# Designing a minibinder for a Patescibacteria metal-sensitive transcriptional regulator

The target is a metal-sensitive transcriptional regulator from the Patescibacteria group.

Target sequence: MCMEHSRFERHKKTIHHINRIEGQLKVLKRYITEDKPCHDIAHLTASVAESFNALKIRTLEGFVLHELTDKKTSEKKRKEKLTKIINLYK

Starting binder: MEEDSKEDSKELFAQLKRLFLRQFRRYRRVRRRARRIRAGSGGSRRRRRRLRRMARLYRRLLKAILILMYEVATDGEEIEEIEELAKMLAA

Here is the predicted structure of the unmutated complex.
Amino acid sequence: MCMEHSRFERHKKTIHHINRIEGQLKVLKRYITEDKPCHDIAHLTASVAESFNALKIRTLEGFVLHELTDKKTSEKKRKEKLTKIINLYK
Amino acid sequence: MEEDSKEDSKELFAQLKRLFLRQFRRYRRVRRRARRIRAGSGGSRRRRRRLRRMARLYRRLLKAILILMYEVATDGEEIEEIEELAKMLAA
Repeated sequence: MCMEHSRFERHKKTIHHINRIEGQLKVLKRYITEDKPCHDIAHLTASVAESFNALKIRTLEGFVLHELTDKKTSEKKRKEKLTKIINLYK
Repeated sequence: MEEDSKEDSKELFAQLKRLFLRQFRRYRRVRRRARRIRAGSGGSRRRRRRLRRMARLYRRLLKAILILMYEVATDGEEIEEIEELAKMLAA
């Protein structure tokens, strides 16, 4: 119950983060259709990429917190999951 | 059989330590970039705020990894390693 509530709050914050990225993408599309200067488009694109990097950090935190509370998973299975995640978050 | 489980725990600890150190390097890079940005322009202030927010996310992640390492640790040597990593993070 406490664990499920905490996960619910993290998911809400993650959705809000995604909504912010969607907003940034809409602005980026508008910059392109309005033929804004290339350096403005490049800066906004870099900002969107940083937002996705922050999202990756948030989701990795979620994975780690899940593993902290998952008592049913064997250590062997946990090792397999961790190997896959490590490869994704180089 | 007990040795197999102990070996799996040792390997899991090592994997978590590798993950910690990889993310710690990224955390340090983000922190240094944020420190290099001088106050004075609206664009620079926004970028510095984003970098500081990212650094805070990294710190949360790093703390969670340390707790998981502590749950997995099987001996005092591993506990000492966790304490050293925690000191690195606190600095």

All structures and binding outcomes here come from computation, not experiment.

## The binder's two helices

Problem 1. Each step alters the best binder so far, called the parent. What follows from L19S and R22Q in helix 1, together with E71S in helix 2?

Solution. The variant is predicted to bind more weakly. In the parent, L19 packs against target I86, R22 hydrogen-bonds to that residue's backbone, and E71 forms a salt bridge with target K71. The variant has no reliable modelled placement, and no single swap can be blamed.

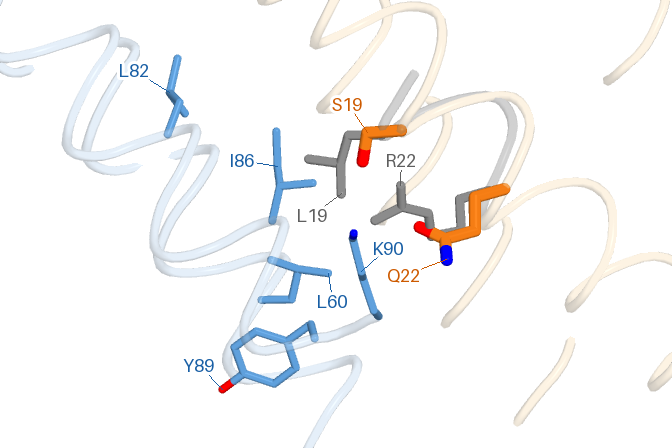
R22Q and L19S near target L60, I86 and K90, with old side chains gray, new ones orange and target residues blue. Only one of the repeated predictions is pictured each time, with dashes for its possible hydrogen bonds; the discussion ignores those that don't recur across predictions.

Problem 2. What does S9A do in helix 1?

Solution. Predicted binding is essentially unchanged, so the parent stays. Serine only grazes target E75 and alanine makes no lasting contact, suggesting the hydroxyl contributes little.

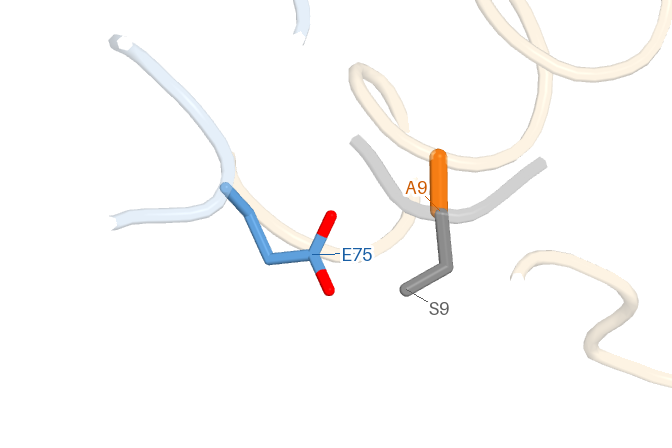
S9A beside target E75.

Problem 3. How does the N-terminal loop swap E3P fare alongside L68A and E71Q in helix 2?

Solution. Predicted affinity rises, and this becomes the parent. Binder L68 lies against target E67 and L68, whereas alanine just brushes target V64. Q71 trades the salt bridge with target K71 for packing on target T69, and position 3 stays clear of the target. Elsewhere, binder M54 gains target A54 and binder A64 gains target L65, while other contacts go, including binder R33's salt bridge with target E50. Helix 2 may settle differently, but the credit belongs to the set.

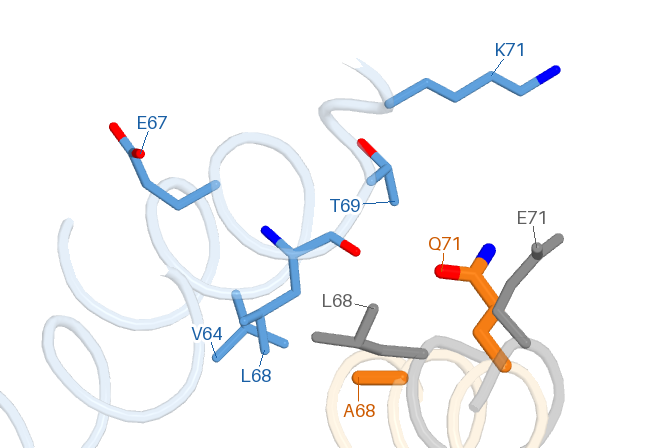
L68A and E71Q near target V64, E67, L68, T69 and K71.

## Around target L60 and E61

Problem 4. What happens with L61F, in the middle of helix 2?

Solution. Predicted binding is greatly reduced. Leucine nestles among target I57, L60 and E61, while the phenylalanine variant cannot be placed with confidence. A rigid ring is probably too bulky here.

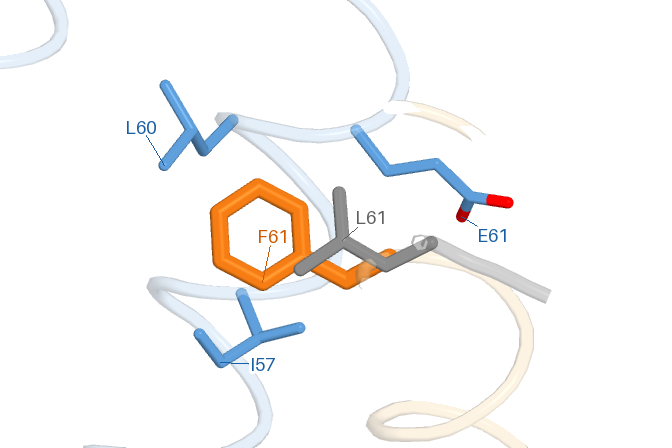
L61F among target I57, L60 and E61.

Problem 5. What is the effect of L19G in helix 1?

Solution. The swap is predicted to be deleterious. Leucine spans target L60 and I86, but glycine scarcely reaches I86, and binder D8 loses its salt bridge with target K79. Lost hydrophobic packing is a likely cause, and glycine also tends to loosen helices.

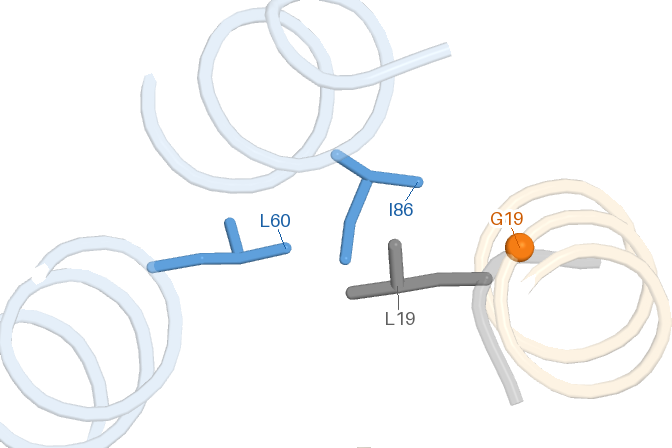
L19G near target L60 and I86.

Problem 6. How does helix 2 respond to R60V?

Solution. Predicted affinity falls sharply. Although it sits near the like-charged target R58, binder R60 packs against target E61 and forms a salt bridge with it. Valine has neither the reach nor the charge, which may explain why no dependable complex emerges.

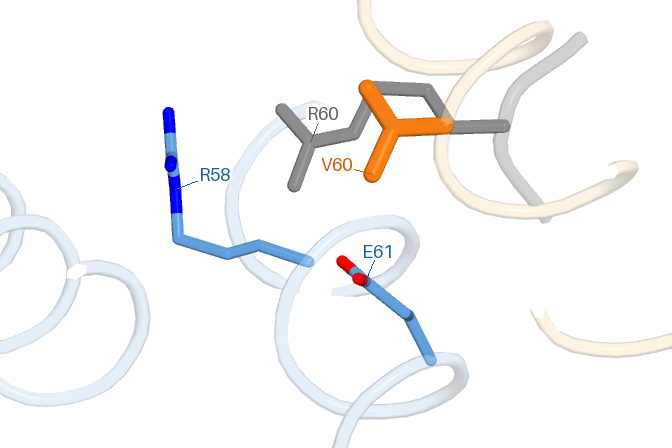
R60V beside target R58 and E61.

Problem 7. What about L61R in the same helix?

Solution. This variant is predicted to bind far more weakly, and its position on the target is uncertain. Target E61 might seem a partner for arginine, but leucine also covers the hydrophobic target I57 and L60. With the phenylalanine result, this suggests the site wants a compact, nonpolar side chain.

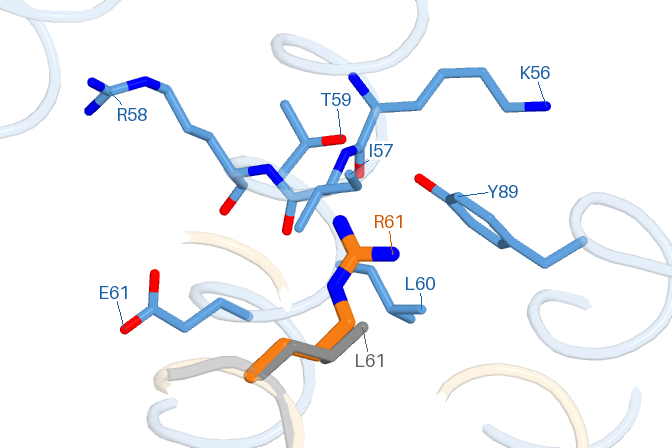
L61R laid onto the parent's pose, near target I57, R58, L60 and E61.

## Along both contact faces

Problem 8. What comes of L12Y and R22K in helix 1, combined with A64P in helix 2?

Solution. Predicted binding drops steeply, leaving no trustworthy arrangement. In the parent, L12 rests on target R78 and L82, R22 skims target Y89 and K90, and A64 meets target L65. Proline could kink the helix and tyrosine could crowd its neighbours, but this step cannot separate the swaps.

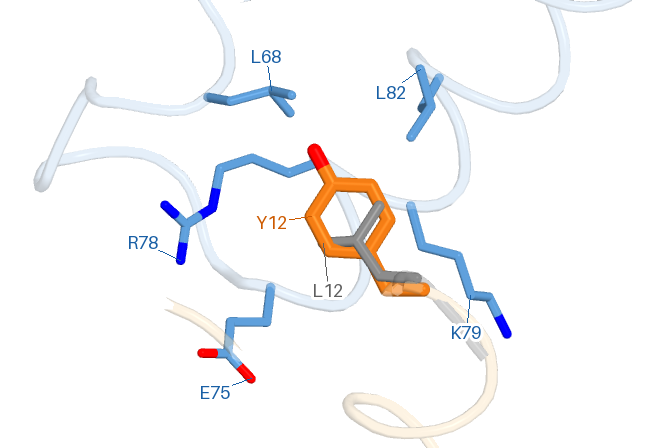
L12Y laid onto the parent's pose, near target E75, R78, K79 and L82.

Problem 9. What does A68E do toward the end of helix 2?

Solution. Predicted binding is reduced. Alanine lightly touches target V64, while glutamate reaches target L68. The added contact puts a charge against a hydrophobic side chain, which plausibly costs more than it gains.

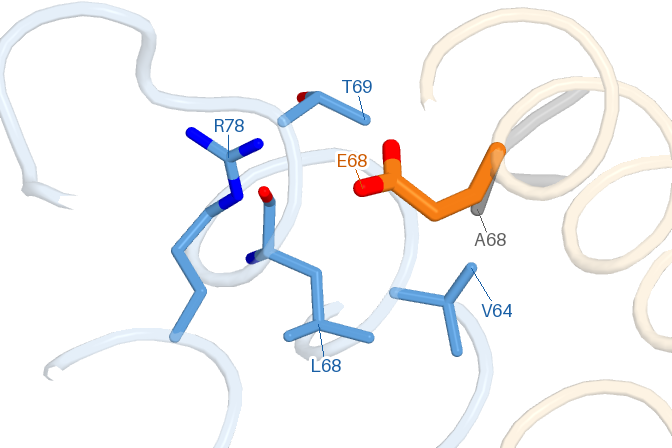
A68E near target V64, L68, T69 and R78.

Problem 10. How does R26K in helix 1 compare with the parent?

Solution. It is predicted to bind more tightly and is carried forward. In this parent, arginine only brushes target Y89 and K90, whereas lysine hydrogen-bonds to the backbone of both. Its compact amino group may fit the target's C-terminal end better. Farther off, binder D4 engages target E75 and binder L12 leaves target L82, so the gain may not be wholly local.

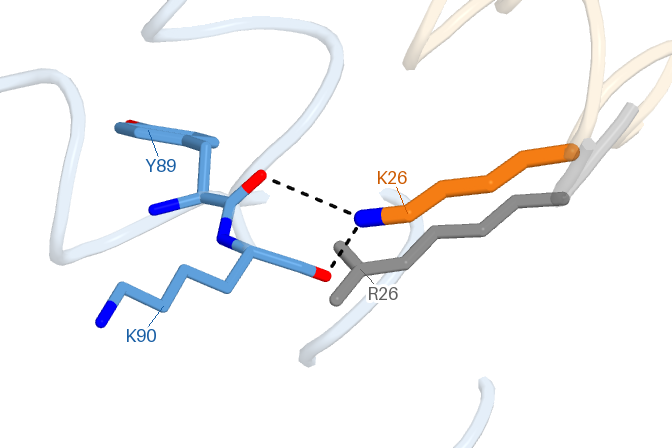
R26K beside target Y89 and K90.

Problem 11. What follows from L57A in helix 2?

Solution. Predicted affinity falls a long way. Leucine covers target A54, I57 and R58, but alanine keeps only I57. Binder M54 also shifts from target A54 to E50. The smaller side chain seems to leave this patch underfilled.

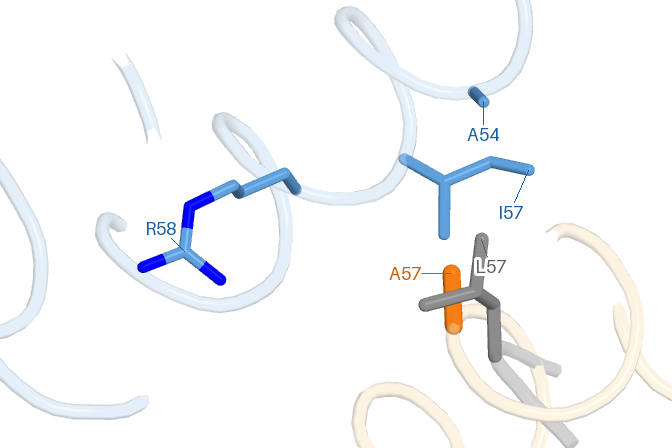
L57A against target A54, I57 and R58.

Problem 12. What if L19T in helix 1 accompanies M54L and L57W in helix 2?

Solution. The combination is predicted to be strongly deleterious, with no well-defined binding mode. The parent's L19 lightly touches target L60, L82 and I86, while M54 and L57 share target A54 and I57. Tryptophan may overfill that patch, though either other swap could contribute.

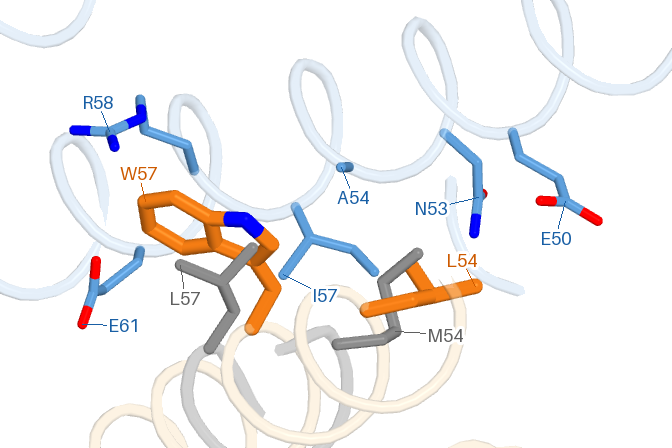
L57W and M54L near target E50, A54, I57 and R58.

## The N-terminal loop and helix 1

Problem 13. What does E2M do in the binder's N-terminal loop?

Solution. The variant is predicted to bind more weakly. Glutamate grazes target S74 and K76, while methionine makes no stable contact, and binder D4 lets go of target E75. A negative charge near K76 may help position the loop, though such faint contacts explain little.

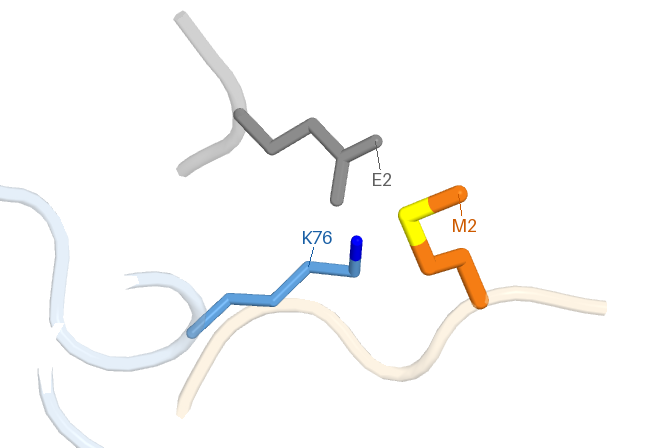
E2M near target K76, with the old binder laid onto the new pose.

Problem 14. What is the result of Q15L in helix 1?

Solution. Predicted binding is greatly improved, making this the new parent. Glutamine lies against target K79 and L82 and hydrogen-bonds to target T83. Leucine keeps only the L82 contact, while binder L19 firms up against target L60 and binder K26 loses its bond to target Y89. A nonpolar side chain beside L82 apparently outweighs the lost hydrogen bonds.

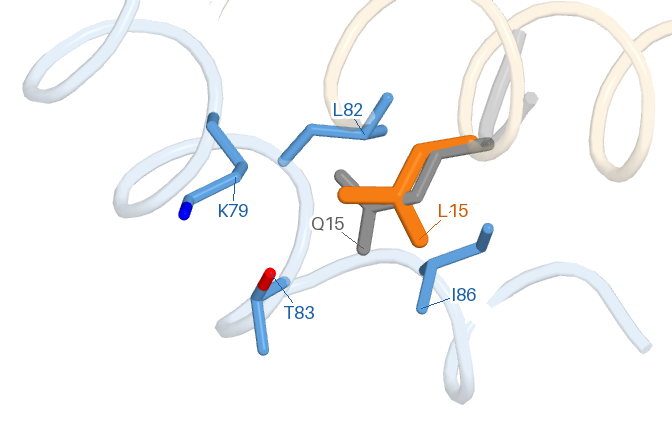
Q15L among target K79, L82, T83 and I86.

Problem 15. How does S9A fare on this parent?

Solution. It is predicted to be neutral and is not kept. Serine now hydrogen-bonds to target E75, which alanine hardly touches. Binder D8 gains packing on E75, so the bond is either worth little or compensated.

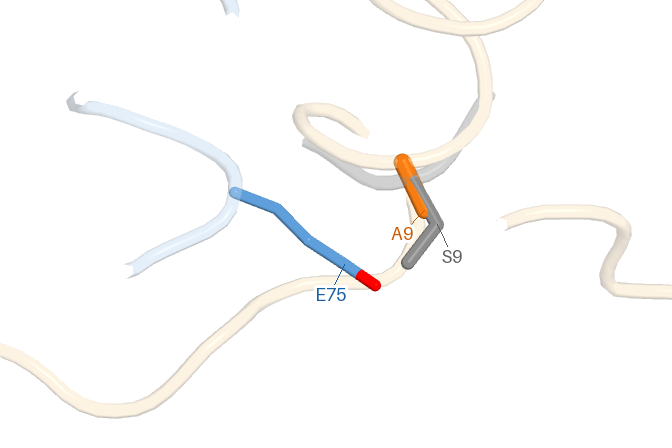
S9A next to target E75.

## The patches at target L82 and V64

Problem 16. What happens when D8S and L15F in helix 1 join L61F in helix 2?

Solution. Predicted affinity plunges, and the complex cannot be modelled reliably. The swaps replace D8, which forms a salt bridge with target K79, and the leucines on target L82 and on target I57, L60 and E61. L61F alone is strongly deleterious in the step 4 prediction, so this says little about the other two.

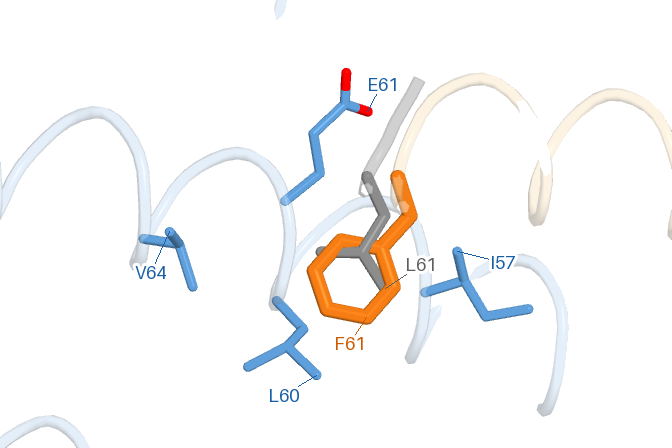
L61F near target I57, L60, E61 and V64.

Problem 17. What does A64T do in helix 2?

Solution. Predicted binding is about the same, and the parent stands. Threonine keeps alanine's contact with target L65 and adds target V64, while binder R18 and R22 gain packing on target I86 and K90, respectively. There seems to be room for a slightly larger residue, without a net reward.

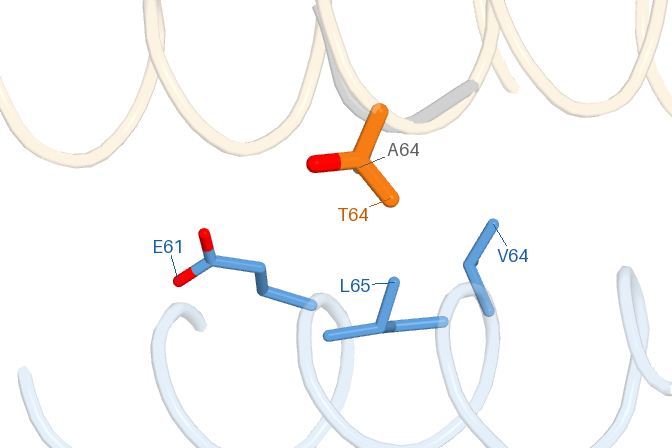
A64T near target E61, V64 and L65.

Problem 18. What is the effect of L12H in helix 1?

Solution. The variant is predicted to bind much more weakly. Leucine packs against target E75, R78 and K79, whose long side chains have nonpolar stems. Histidine offers only a hydrogen bond to E75, and binder D4 loses its hold on that residue. The new bond appears to be a poor exchange for the packing.

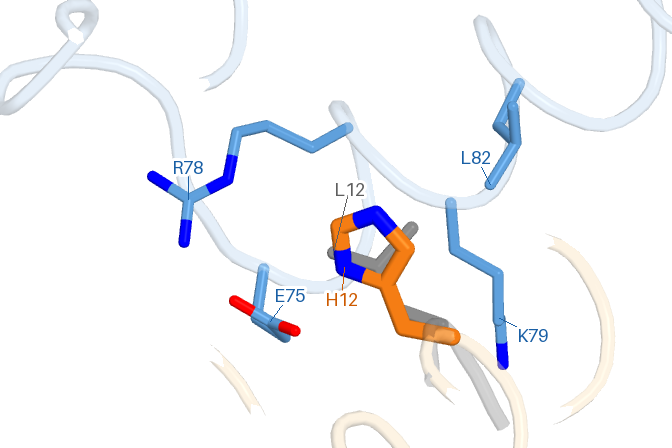
L12H among target E75, R78, K79 and L82.

## What this target wants

The best design comes from step 14. It carries E3P, Q15L, R26K, L68A and E71Q, and is predicted to bind far more tightly than the starting binder, with a confidently modelled interface.

Final binder: MEPDSKEDSKELFALLKRLFLRQFRKYRRVRRRARRIRAGSGGSRRRRRRLRRMARLYRRLLKAILIAMYQVATDGEEIEEIEELAKMLAA

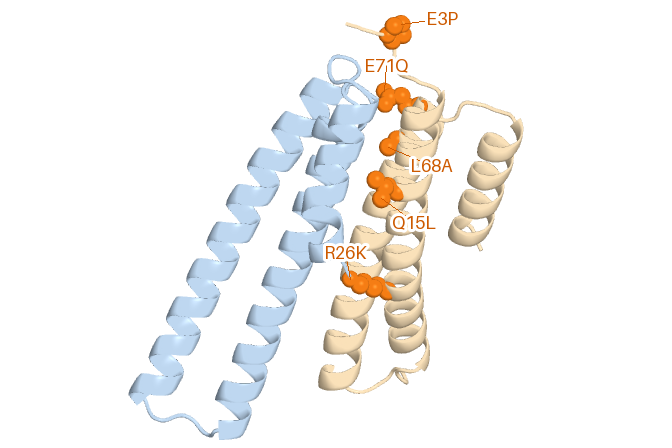
The final complex, with the target pale blue, the binder pale orange and side chains that differ from the start as orange spheres.

The predictions favor leucines along both binder helices. In helix 1, L12 covers target E75, R78 and K79, L15 meets target L82, and L19 spans target L60 and I86. In helix 2, L57 and L61 cover the stretch from target A54 to E61.

Around this core, they favor binder R60 paired with target E61, binder K26 reaching the target's C-terminal backbone, and glutamate over methionine at binder position 2. Binder A68 and Q71 are supported only as part of a set with P3. Position 9 accepts serine or alanine, and position 64 alanine or threonine.

The predictions argue against stripping side chains from binder positions 19 and 57, placing a ring or positive charge at 61, or using histidine at 12, valine at 60 or glutamate at 68. In the core, they favor well-fitted hydrophobic packing over an extra hydrogen bond.